The starting design was a 90-residue helical minibinder that lay against a PAS domain-containing protein from Rhabditida, mainly along the binder's third helix.

Target sequence: MPVVKRGLVAPQNTFLENVIRRCNNSDTSFILANAQIVEYPIVYCNDGFAKMVGYSRAEIMQKPCSLSFMHADYSGPEAVRKIQNALDMCQHEQTEIGLRKKNRSLLWLLVHIAPIKNDRNQVVLYLCQFRDITPLKQPLDDENNKDKDALISFVL

Starting binder: SKAASELRVQLRVARNLIALFTQKAKESGGEESEKNKQHAAGFREKYQELLALQARLKAAGGDEDKAEEILKEAQKVELYMVTYYYEFAQ

Computed backbone of the complex, before any changes:
Amino acid sequence: MPVVKRGLVAPQNTFLENVIRRCNNSDTSFILANAQIVEYPIVYCNDGFAKMVGYSRAEIMQKPCSLSFMHADYSGPEAVRKIQNALDMCQHEQTEIGLRKKNRSLLWLLVHIAPIKNDRNQVVLYLCQFRDITPLKQPLDDENNKDKDALISFVL
Amino acid sequence: SKAASELRVQLRVARNLIALFTQKAKESGGEESEKNKQHAAGFREKYQELLALQARLKAAGGDEDKAEEILKEAQKVELYMVTYYYEFAQ
């Protein structure tokens, strides 16, 4: 007869845990989405993301992680296609996209999509990180031009 | 408050996960049944942590700094439950 063994099941120092810790230390906005369900619904978002987009966490949960509910005419079909392709093909992706906040104001995001695998090498989540780059997309006062260099390092 | 609302949602999520894995343990046998029992026990531990946070929130008596600290701790528990479910229990 087989012997029943206790399994130890706890995340410890995983790639996902390390990225989330870095995001929390820098107040970086992120979401997690179910990679195995059509349209990849959001299953977690941090407060930084909710504040950034102007929706409550309750309004964000279960929405597509592509953020299609925030698309605007200026979102650009190429950026929309790159995001959708990365999700459908389980690929890392980085791109800029223009979105509309709940209050309808302009929001430009630098988006980084990372597929997350379980211990059986199956993609189970998408980690999507966001940086607000709206100041870089607006006409700048001369004093504010410094922000561009700071945003370049976020991509890595 | 915001912290109270978040804790109520998280307690409901934890309770639903306990019930899910308790039912899966009844529907499976052998090693699979034991794994499902272990998952249910893990979510019950998180449920108890969330109850402790809720009690701390009541004791804080409207202190906004304490409520914000409690909210951040609750969000860590929520994140642990989400990642545990998708990485290890699904």

On that helix, binder Leu79, Thr83 and Tyr86 rested against target Ile20, Leu16 and Leu125, respectively. Binder Glu6 and Glu78 formed salt bridges with target Arg57, and binder Lys2 with target Asp47. Every structure and binding outcome here came from prediction, with nothing measured. Each variant was compared with the parent sequence, the best design up to that point. Residues below belong to the binder unless assigned to the target.

Predicted binding was far weaker for p.Glu78Asp/p.Leu79Val. Glu78 had paired with target Arg57, Leu79 had touched target Ile20, and both had lain against target Tyr44. The mutations kept the chemistry but shortened the side chains, perhaps leaving those partners out of reach. The variant could not be placed reliably on the target.

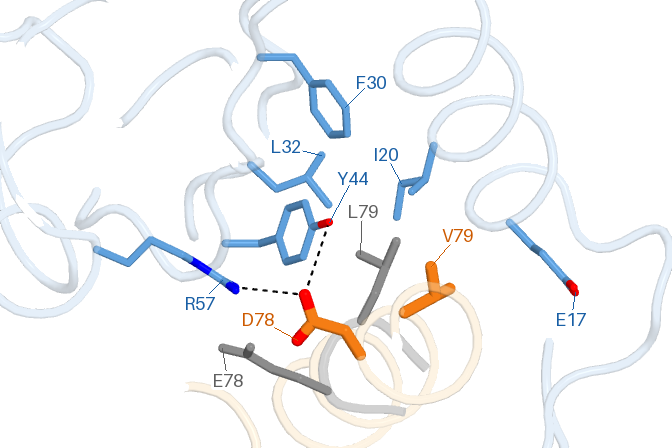
The p.Glu78Asp/p.Leu79Val sites, with old side chains in gray, new ones in orange and target residues, including Ile20, Tyr44 and Arg57, in blue. In every panel, a dashed line is a polar contact in that particular model; the text counts only contacts that most of the models share.

The variant p.Tyr80Phe/p.Tyr86Arg came out far behind in the prediction. Tyr80 had touched target Pro11, while Tyr86 had covered target Asn34, Val43 and Leu125. A charge probably suited that largely nonpolar patch poorly, although no dependable complex emerged to show it.

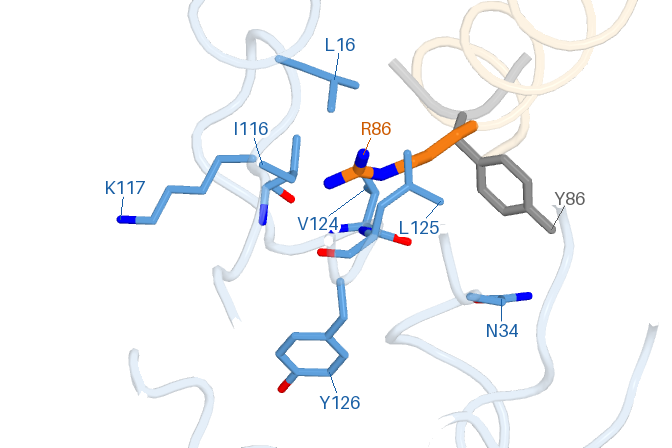
The p.Tyr86Arg mutation, overlaid on the parent's pose, near target Asn34, Val124 and Leu125.

With p.Leu79Arg/p.Tyr86Ile, the design was a much poorer predicted binder. Arginine brought a charge to a position that had contacted target Ile20 and Tyr44, and isoleucine lacked the broad ring of Tyr86. Either could explain why no convincing binding mode was found.

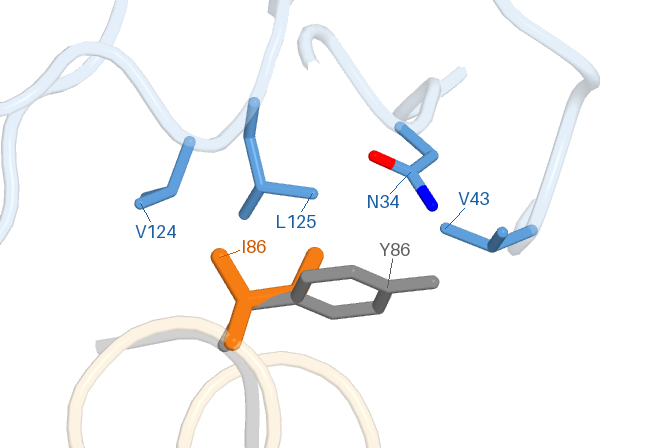
The p.Tyr86Ile mutation, superposed on the parent's pose, beside target Asn34, Val43 and Leu125.

The pair p.Tyr80Phe/p.Tyr86Phe was expected to reduce affinity greatly. Each ring lost only its hydroxyl, yet the binder's placement became uncertain. Neither tyrosine had shown a hydrogen bond to the target in the parent sequence, so the contacts did not explain the loss.

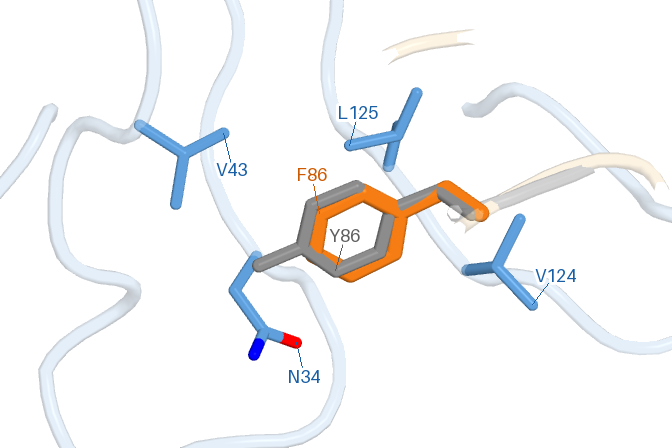
The p.Tyr86Phe mutation among target Asn34, Val43, Val124 and Leu125.

For p.Lys76Gln/p.Thr83Val, predicted binding was far stronger, and this variant became the parent sequence. Lys76 had lacked a steady partner, whereas Gln76 hydrogen-bonded to target Asn24. Val83 kept threonine's contact with target Leu16 and added target Val19 and Ile20. Exchanging a hydroxyl for a methyl plausibly suited this hydrophobic surface, though the two mutations were not tested apart. Leu79 also gained contact with target Cys23.

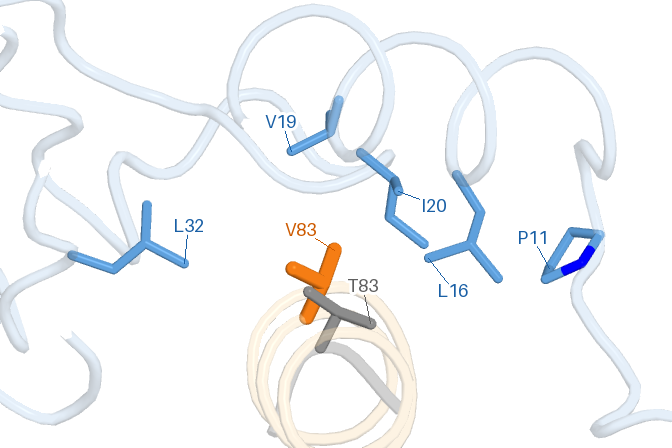
The p.Thr83Val mutation with target Leu16, Val19 and Ile20.

Introducing p.Phe43Ile/p.Tyr80Phe was expected to hurt badly. Both original rings had touched target Leu8, and Tyr80 had also met target Leu16 and Ile20. Neither replacement held a lasting contact, and the binder shifted. Every variant carrying Phe80 fared poorly, which cast suspicion on it without isolating it.

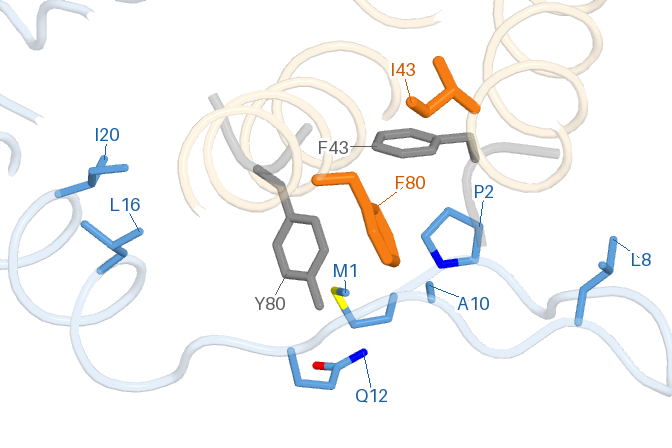
The p.Phe43Ile/p.Tyr80Phe sites near target Leu8, Leu16 and Ile20.

The variant p.Lys2Arg/p.Lys35Met came out ahead in the prediction and was carried forward. Arg2 kept the salt bridge to target Asp47, while position 35 had no steady target contact before or after. Arginine's guanidinium group may have paired better with the carboxylate, but the binder also moved, leaving the cause uncertain.

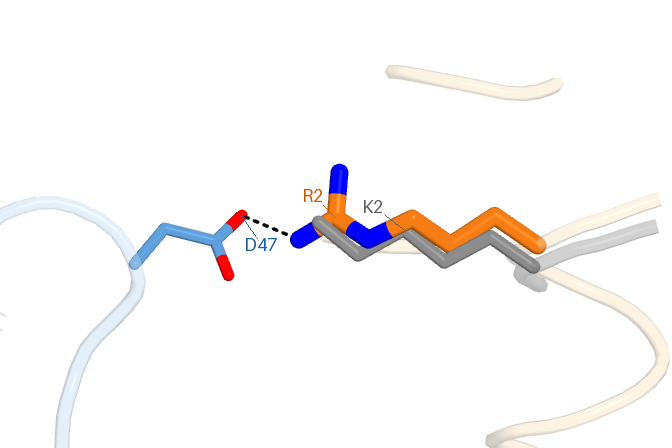
The p.Lys2Arg mutation beside target Asp47.

Predicted binding was essentially unchanged by p.Asn36Tyr/p.Glu87Ser, so the parent sequence stayed. Position 36 did not engage the target in either form. Glu87 had only grazed target residues such as Val19 and Asn118, and Ser87 settled against target Phe15, suggesting that the glutamate was dispensable.

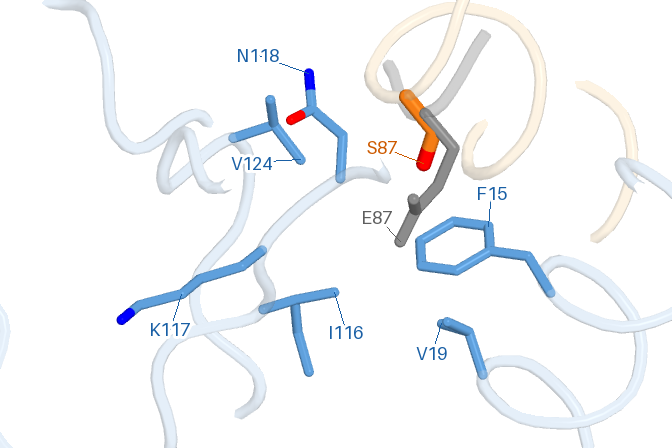
The p.Glu87Ser mutation near target Phe15, Val19 and Asn118.

The mutations p.Arg2Asn/p.Gln75Ser gave a poorer predicted binder. Asn2 lost the salt bridge to target Asp47, and Ser75 lost glutamine's hydrogen bond to the same residue, although the backbone hydrogen bond with target Tyr44 survived. Depriving that aspartate of both partners was the likely cost.

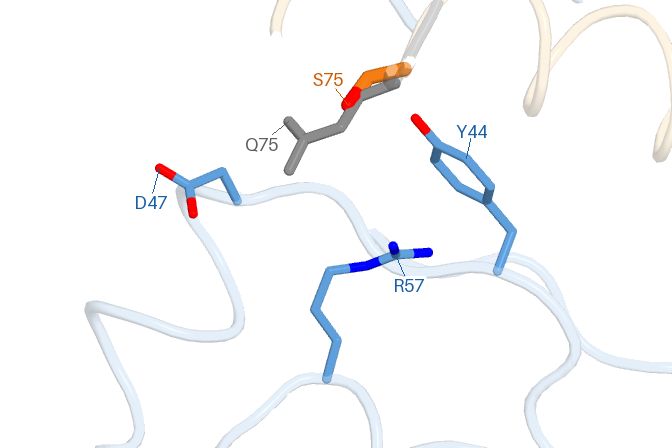
The p.Gln75Ser mutation with target Tyr44, Asp47 and Arg57.

The variant p.Glu31His/p.Gln90Ile finished about level in the prediction and was not retained. His31 lost a glancing contact with target Lys5, and Ile90 merely brushed target Gln36, to which Gln90 had hydrogen-bonded. That bond, at the very end of the binder, apparently mattered little.

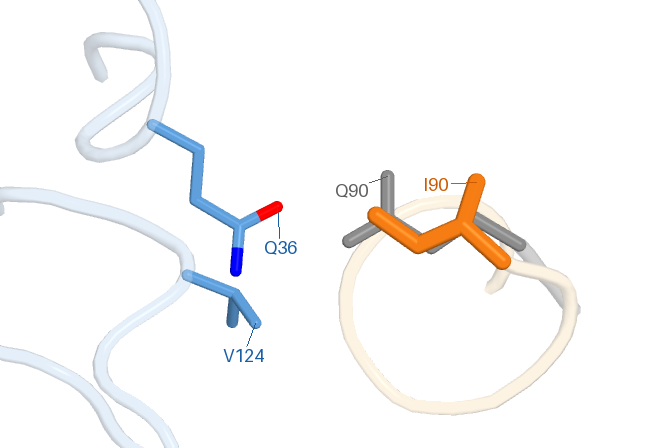
The p.Gln90Ile mutation near target Gln36 and Val124.

Combining p.Glu6Arg/p.Gln75Met was expected to reduce affinity. Arg6 put a positive charge beside target Arg57, where there had been a salt bridge. Met75 lay against target Tyr44 and Arg57 but gave up the hydrogen bond to target Asp47. The added packing seemingly could not repay the lost polar pairings.

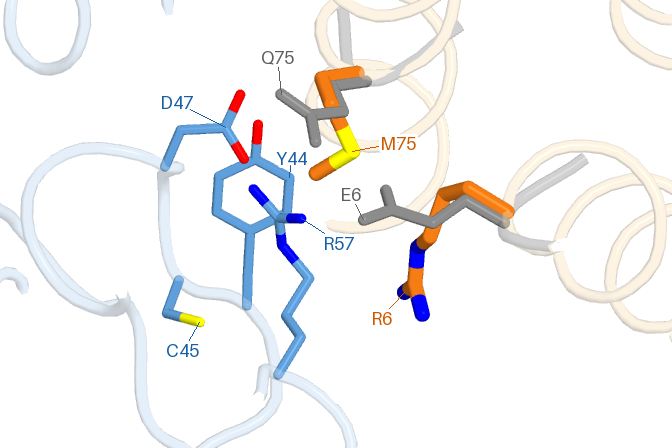
The p.Glu6Arg/p.Gln75Met sites with target Tyr44, Asp47 and Arg57.

With p.Tyr84Gln/p.Phe88Ser, predicted binding was much weaker. Both aromatic rings had rested on target Leu16, and Phe88 also on target Gln12. The smaller, polar replacements may have left that leucine uncovered, but the modelled complex was too uncertain to tell.

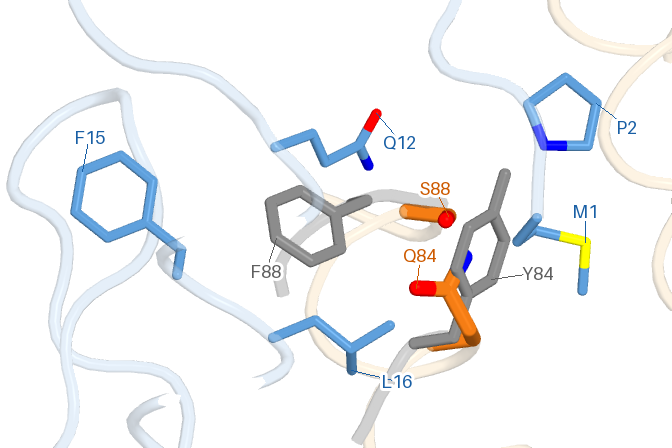
The p.Tyr84Gln/p.Phe88Ser mutations, overlaid on the parent's pose, near target Gln12, Phe15 and Leu16.

The variant p.Glu78Leu/p.Tyr86Arg fell far behind in the prediction. Leucine could not reproduce the salt bridge from Glu78 to target Arg57, and arginine replaced a ring that had nestled against target Val43, Val124 and Leu125. Both chemical matches were presumably spoiled, and no trustworthy arrangement remained.

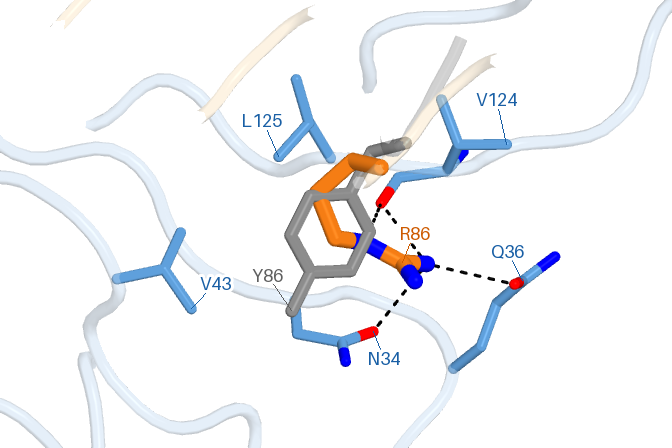
The p.Tyr86Arg mutation among target Asn34, Val43, Val124 and Leu125.

The pair p.Glu87Leu/p.Phe88Lys was expected to enhance affinity and entered the parent sequence. Where Glu87 had hardly engaged, Leu87 fitted against target Phe15, Leu16, Val19 and Asn118. Lys88 traded phenylalanine's contacts with target Gln12 and Leu16 for a hydrogen bond to target Asn13. In effect, the nonpolar and charged positions changed places, probably matching the opposing surface better.

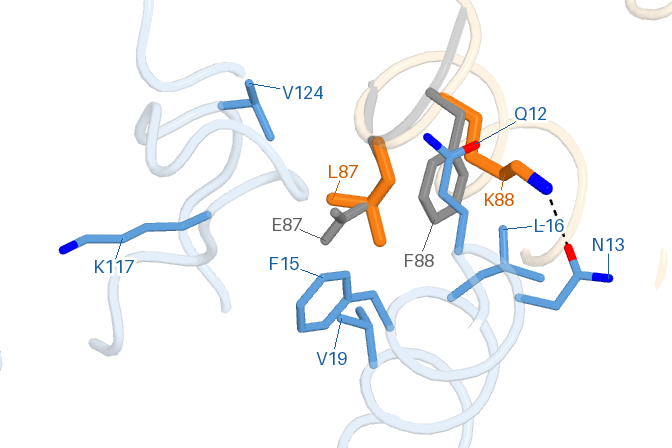
The p.Glu87Leu/p.Phe88Lys sites with target Asn13, Phe15, Leu16 and Val19.

Adding p.Gln75Ile/p.Leu79Phe produced a far poorer predicted binder. Ile75 still touched target Tyr44 and Asp47 but hydrogen-bonded to neither. Phe79 reached target Ile20, Asn24 and Leu32 in addition to leucine's partners, while Val83 lost target Val19 and Ile20. The larger ring may have propped the helix away from the target, gaining contacts at its neighbor's expense.

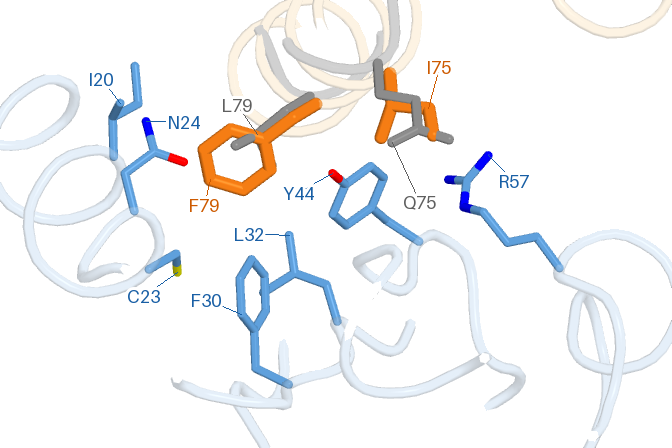
The p.Gln75Ile/p.Leu79Phe sites near target Ile20, Cys23, Phe30, Tyr44 and Arg57.

The mutations p.Tyr84Trp/p.Tyr86Val were expected to hurt severely. Trp84 preserved the contact with target Leu16. Val86 still met target Val124 and Leu125, but lost target Val43 and the hydrogen bond that Tyr86 made to target Asn34 in this parent. The smaller side chain at position 86 was therefore the likelier cause.

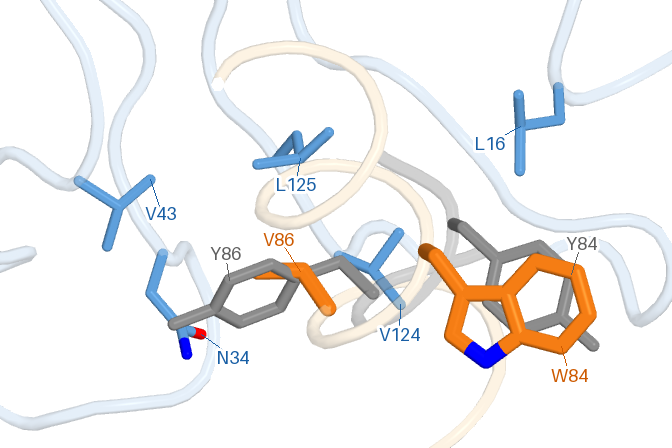
The p.Tyr84Trp/p.Tyr86Val sites with target Leu16, Asn34, Val43 and Leu125.

Predicted binding was weaker for p.Glu78Ile/p.Val82Trp. Ile78 stayed against target Tyr44 but lost the salt bridge to target Arg57. Trp82 only skimmed target Val43 and Tyr44, whereas valine had sat against the latter. The salt bridges of Arg2 and Glu6 vanished too, suggesting a disturbance that spread to the first helix.

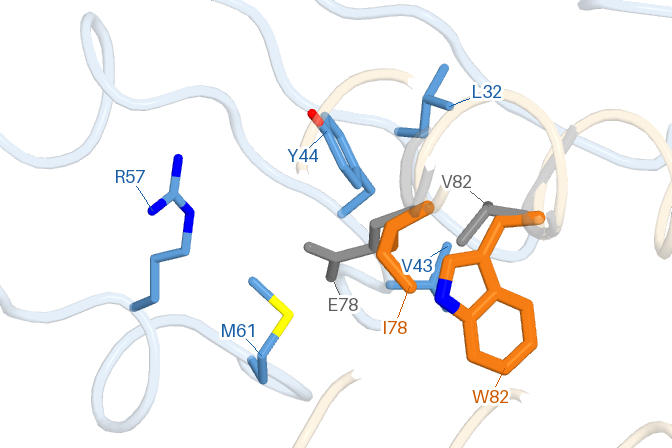
The p.Glu78Ile/p.Val82Trp sites near target Val43, Tyr44 and Arg57.

The best design overall carried p.Lys2Arg/p.Lys35Met/p.Lys76Gln/p.Thr83Val/p.Glu87Leu/p.Phe88Lys. It was a far better predicted binder than the start, with a confidently modelled interface.

Final binder: SRAASELRVQLRVARNLIALFTQKAKESGGEESEMNKQHAAGFREKYQELLALQARLKAAGGDEDKAEEILKEAQQVELYMVVYYYLKAQ

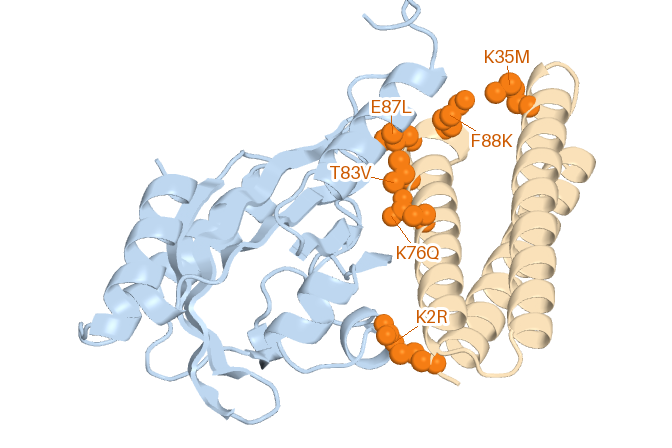
The whole final complex, with the target in pale blue, the binder in pale orange and side chains that differ from the start as orange spheres.

Against this target, the predictions favored a third helix with a nonpolar face of moderate size: Leu79 and Val82 against target Tyr44, and Val83 and Leu87 against target Leu16 and Val19. They also favored keeping tyrosine at positions 80 and 86 and, less certainly, an aromatic ring at 84. Around this core, the preferred designs offered Glu6 and Glu78 to target Arg57, Arg2 and Gln75 to target Asp47, Gln76 to target Asn24 and Lys88 to target Asn13. Positions 31, 36 and 90 appeared tolerant.

The predictions disfavored charge at position 79 or 86, shrinking either side chain, bulky rings at 79 or 82, and removing the polar partners of target Asp47 and Arg57. Because the mutations came in pairs, each single-position preference remained an inference.